# Designing a minibinder for archaemetzincin

How can a small helical protein grip a surface made largely of loops, where aromatic and aliphatic side chains mingle with charges and exposed backbone? It has to cover the greasy patches while replacing the hydrogen bonds that polar groups would otherwise make with water. This site on archaemetzincin from Saccharolobus islandicus poses that problem.

Target sequence: MTEMKILIVTLTYIEKSIIDEIVNNLSSYGLEVDILFDSRKYLPISAFNWERLQYDAEKVLSFLKSKYDFNYDSIIFLADSDGYIDGYNFVFGLTIDNFAIIFLNRLREEFYNRKPDLELFMKRVVKEVTHEAGHTLGLGHCNTIGCVMNFSNTVEDVDKKQARFCKNCIYKIENLSKYLQRK

Starting binder, two helices joined by a long loop: DEIVEILQRIIDKMASYLNPRLFNNDAQNGDRDDGGDDGDDDDDDDKFLKILMKILEKLAKILQKLQQ

All structures and outcomes here are computed, and none is confirmed by experiment. Each variant makes its swaps in the current lead, the best binder so far.

## M53W/L56F

Is M53W/L56F a stronger or weaker binder than the starting design?

Prediction: Weaker.

On binder helix 2, M53 rests against target W50 and L53, and L56 against target W50. With both made aromatic, the binder cannot be placed reliably, perhaps because the rings crowd this patch.

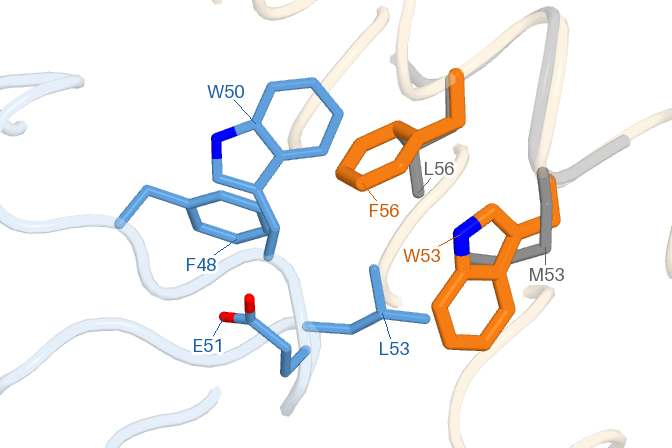
M53W/L56F near target F48, W50, E51 and L53, with old side chains gray, new ones orange and target residues blue. Each close-up shows one of several predicted models, with close polar atoms joined by dashes; the text goes by what most predictions agree on, which may be fewer bonds.

## Q8H/D12H

Does Q8H/D12H strengthen, weaken or preserve binding?

Prediction: Weakens it, by this estimate.

On binder helix 1, Q8 and D12 both hydrogen-bond to target Y55, and D12 also to target S81. The variant has no dependable binding arrangement. Histidine can hydrogen-bond too, but its ring may present the wrong geometry.

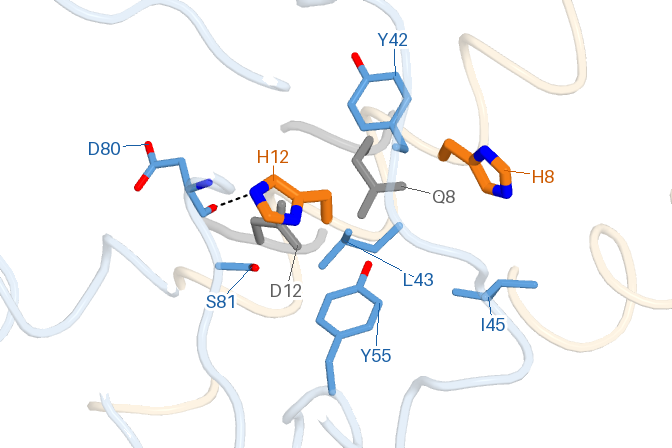
Q8H/D12H near target Y42, Y55 and S81.

## D12K/G30I/Q64K

Is D12K/G30I/Q64K an improvement over the current lead?

Prediction: No, a step backward.

The swaps replace the acid bonded to target Y55 and S81, a loop glycine grazing target G87, Y88 and N89, and a helix 2 glutamine against target I45. The new contacts are uncertain. Charge reversal or a stiffer loop could be responsible.

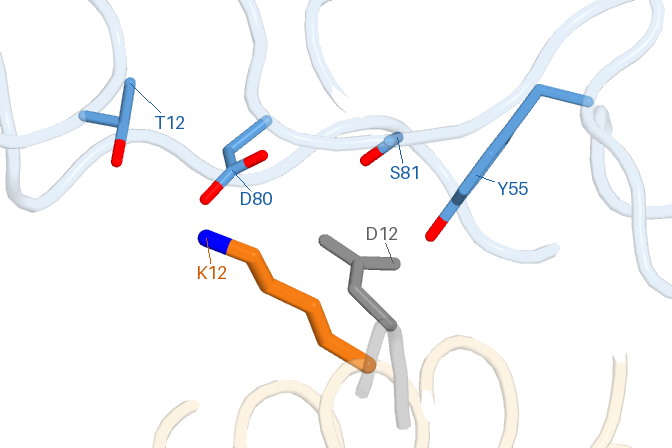
D12K near target Y55, D80 and S81.

## M53K/L56V/E57R

Is binding preserved, improved or reduced following M53K/L56V/E57R?

Prediction: Greatly improved. This variant replaces the starting design as the current lead.

Binder K53 keeps methionine's packing against target W50 and L53, and adds packing on target E51 and a hydrogen bond to its backbone. The smaller V56 meets target F48 and L53 instead of W50, while R57 lies against W50, which E57 only brushed. Elsewhere, binder N19 and N25 gain bonds to target R106, and D12 loses its bond to target S81.

Lysine and arginine plausibly suit this patch because their hydrocarbon stems can cover a ring while their charged tips stay exposed. No swap can be credited alone.

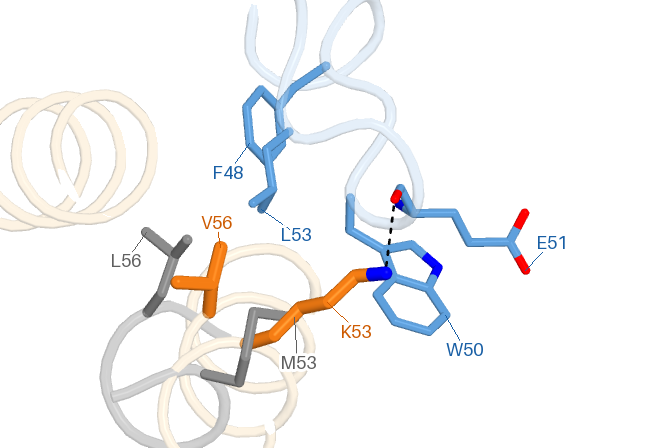
M53K/L56V near target F48, W50, E51 and L53.

## R57I/L63I

In which direction does R57I/L63I shift affinity?

Prediction: Downward; affinity likely drops sharply.

In the current lead, R57 covers target W50 and L63 touches target I45. The variant finds no convincing fit. Isoleucine branches close to the backbone and lacks arginine's reach, so it may pack poorly at either helix position.

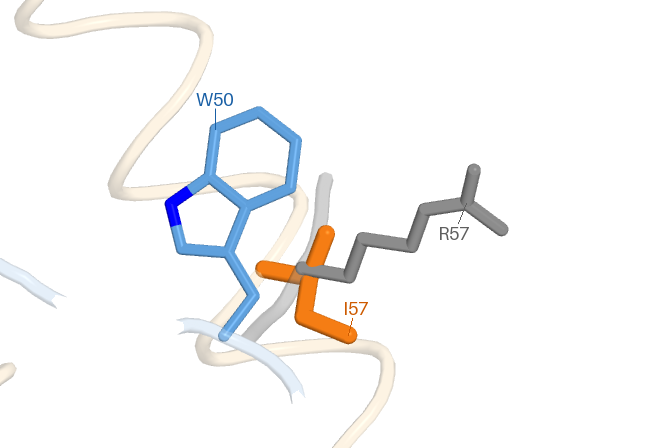
R57I beside target W50.

## R9E/N19D

Does R9E/N19D bind more strongly or more weakly than the current lead?

Prediction: Far more weakly.

On helix 1, R9 hydrogen-bonds to target Y42, and N19 to target R106 and the R52 backbone. The variant's placement is unresolved. Carboxylates cannot donate hydrogen bonds as arginine and asparagine do, which may explain the loss.

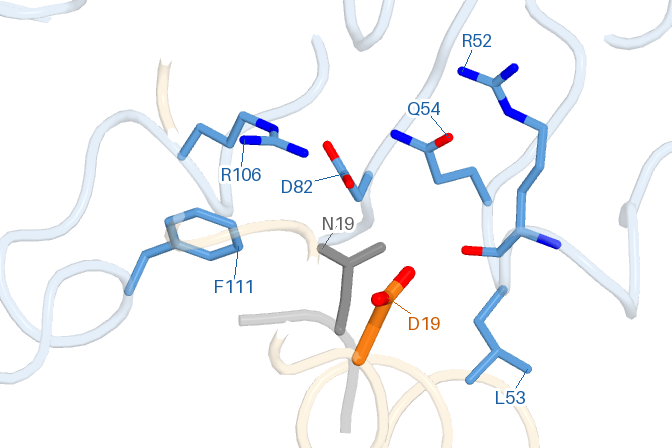
N19D near target R52, D82, R106 and F111.

## Q28A

What is your best estimate: does Q28A strengthen, weaken or preserve binding?

Prediction: Strengthens it. The swap joins the current lead.

In the binder loop, Q28 touches target F90, V91, F92, F151 and N153 and bonds to the S152 backbone. Alanine keeps only the F90 and N153 packing, along with the main-chain hydrogen bonds to target N89 and N153. The contacts alone do not explain the gain, though a small side chain may let the backbone settle more comfortably.

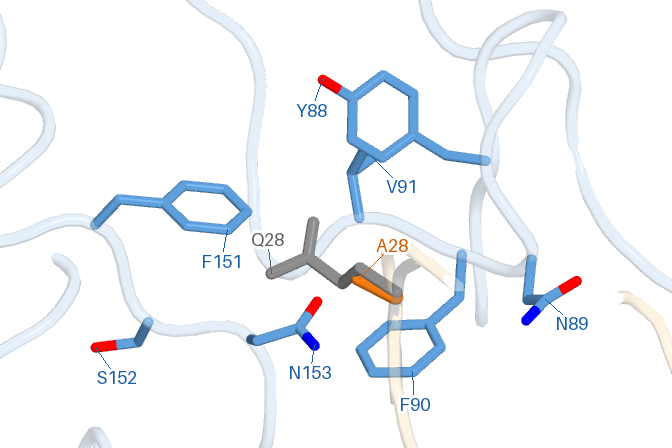
Q28A near target N89, F90, F151 and N153.

## A27L/K53A

Does A27L/K53A improve on the current lead?

Prediction: No, it is a large step backward.

The backbone of loop residue A27 bonds to target N89, while binder K53 engages target W50, E51 and L53. No trustworthy complex emerges after the swaps. Alanine lacks lysine's reach and bonding tip, and leucine may crowd the loop; either could be at fault.

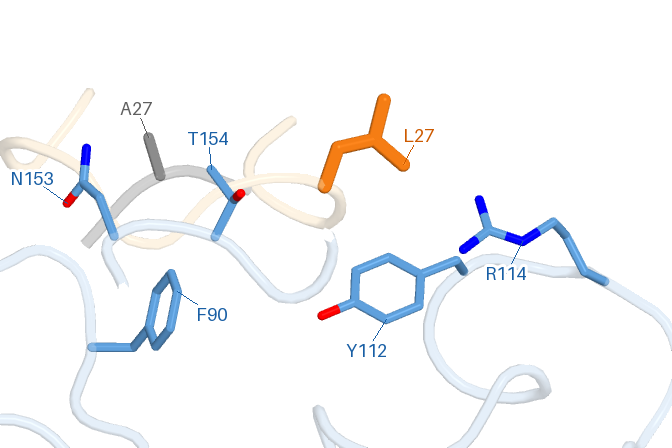
A27L laid onto the earlier design's pose, near target F90, Y112 and N153.

## D12R

After D12R, is binding preserved, improved or reduced?

Prediction: Greatly reduced.

Binder D12 both touches and hydrogen-bonds to target Y55, and this single swap leaves the interface undefined. Since histidine and lysine here also appear in losing variants, the short acid probably supplies a geometry that larger residues miss.

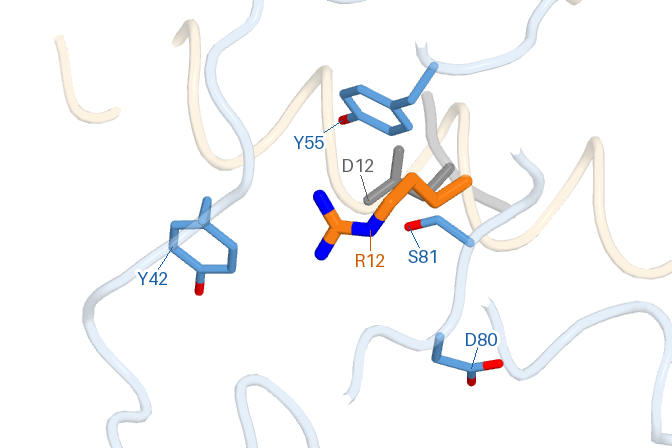
D12R near target Y42, Y55, D80 and S81.

## Q64K

Which way does Q64K move affinity?

Prediction: Neither way; affinity is likely about unchanged. The current lead keeps Q64.

Near the end of helix 2, lysine leans on target I45 just as glutamine does. The contact seems to need only the hydrocarbon stem they share.

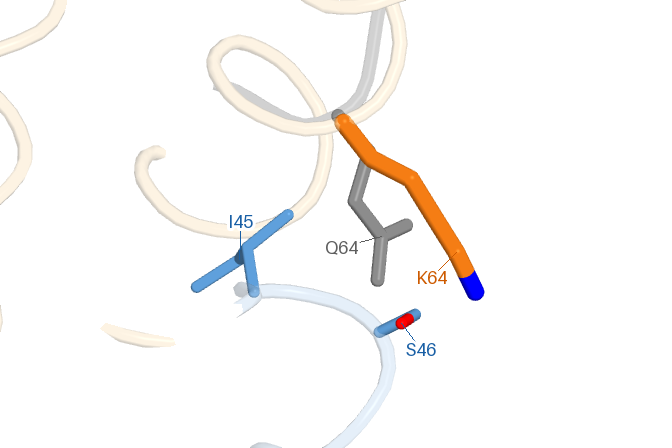
Q64K beside target I45 and S46.

## F23Q/R32M/K53I

Is F23Q/R32M/K53I a stronger or weaker binder than the current lead?

Prediction: Much weaker.

Loop residue F23 sits against target R52 and L53, and binder R32 lies near the like-charged target R52. The variant cannot be positioned with confidence. Any relief from repulsion is presumably outweighed by losing the phenyl ring, K53's bond to target E51, or both.

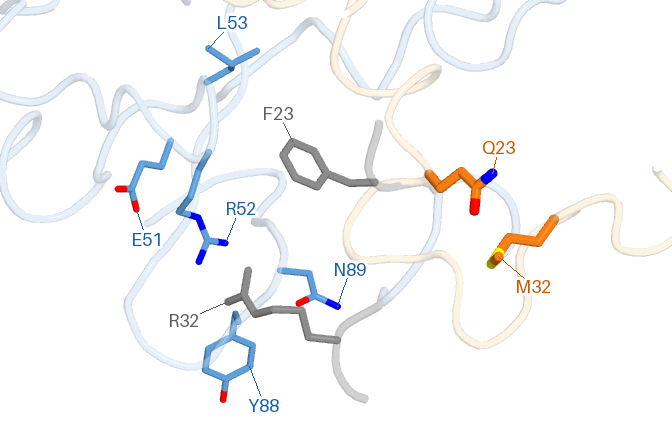
F23Q/R32M near target R52, L53 and N89.

## A28E

Would you expect A28E to strengthen, weaken or preserve binding?

Prediction: It weakens binding markedly, by this estimate.

Glutamate keeps a backbone bond to target N89 but trades alanine's contacts with target F90 and N153 for packing on T154. Binder N25 also loses hold of target N89 and R106. A larger, charged side chain apparently unseats the loop.

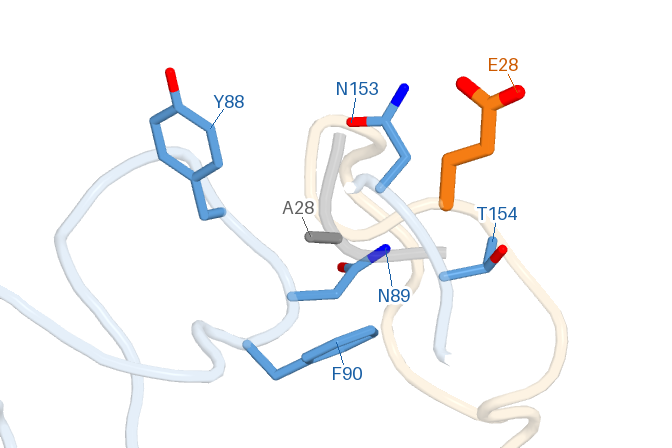
A28E near target N89, F90, N153 and T154.

## I11T/R32L/L63W

Is I11T/R32L/L63W an improvement for binding?

Prediction: No, a major step backward.

Before the swaps, I11 on helix 1 contacts target F48, L63 contacts target I45, and R32 lies near target R52. Afterward, no clear binding mode remains. Threonine may be too polar, or tryptophan too bulky, for this greasy patch.

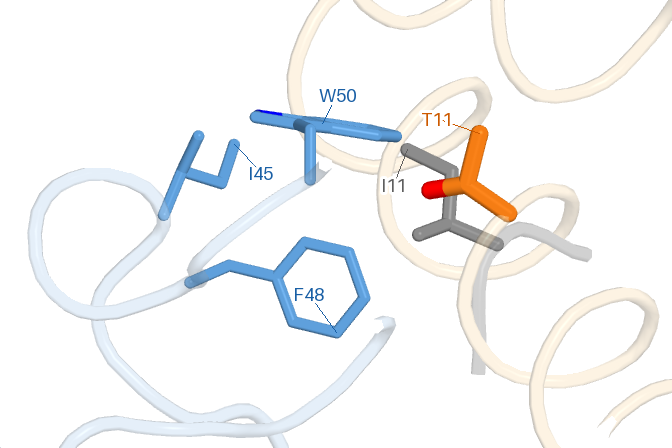
I11T near target I45, F48 and W50.

## Q8R/F23W

Does Q8R/F23W leave binding preserved, improved or reduced?

Prediction: Substantially reduced.

Binder R8 still touches target Y42, but bonds to the target L43 backbone instead of Y55. W23 retains phenylalanine's contacts with target R52 and L53, while Q64 loses target I45. The missing Y55 bond is a plausible cause, although the larger ring may contribute.

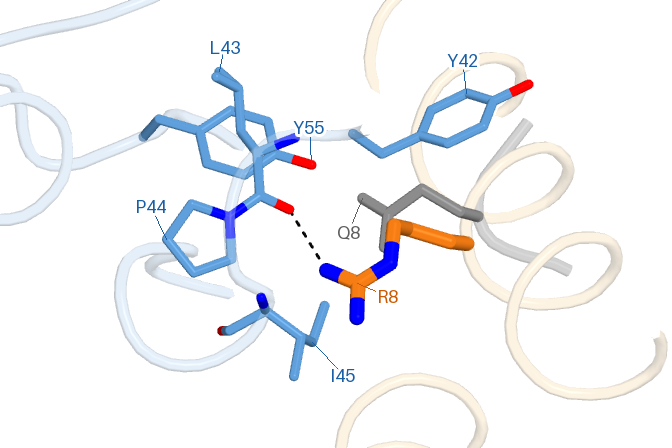
Q8R near target Y42, L43 and Y55.

## S16N/D26L

In which direction does S16N/D26L shift affinity?

Prediction: Upward; affinity likely rises. Both swaps are kept.

On helix 1, S16 scarcely reaches target N105 and F111, whereas N16 packs against target N105 and hydrogen-bonds to it and to the D80 backbone. In the loop, L26 meets target Y112 as D26 did, now with a nonpolar surface. Binder G30 gains a backbone bond to target N89. The added bonds, the greasier contact or both may help.

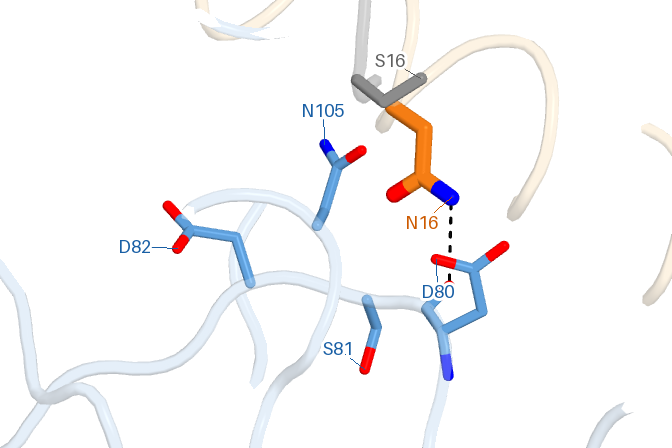
S16N near target D80, S81, D82 and N105.

## What this target wants

The best design overall carries S16N/D26L/Q28A/M53K/L56V/E57R and is predicted to bind far better than the start, with a confidently modelled interface.

Final sequence: DEIVEILQRIIDKMANYLNPRLFNNLAANGDRDDGGDDGDDDDDDDKFLKILKKIVRKLAKILQKLQQ

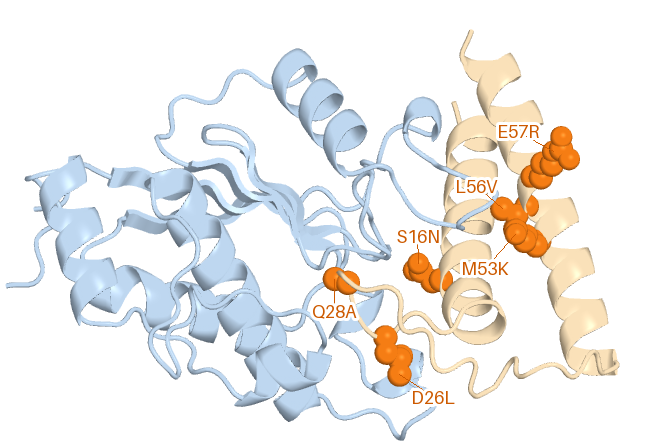
The final complex, with the target pale blue, the binder pale orange and side chains that differ from the start as orange spheres.

On helix 1, the predictions favor hydrogen-bonding side chains of suitable length: Q8 and D12 for target Y55, N16 for target N105 and D80, and N19 for the target R52 backbone.

Over target I45, F48 and L53, they favor moderate aliphatic residues at binder positions 11, 56 and 63. Beside these, the long, basic K53 and R57 meet target E51 and W50. Position 64 accepts glutamine or lysine.

In the loop, they favor F23 against target R52 and L53, L26 against target Y112, and a small residue at 28 whose backbone pairs with target N89 and N153.

Single swaps argue against arginine at 12 and glutamate at 28. Grouped swaps caution, less decisively, against large aromatics on helix 2, shortening K53 or R57, and acids at 9 and 19.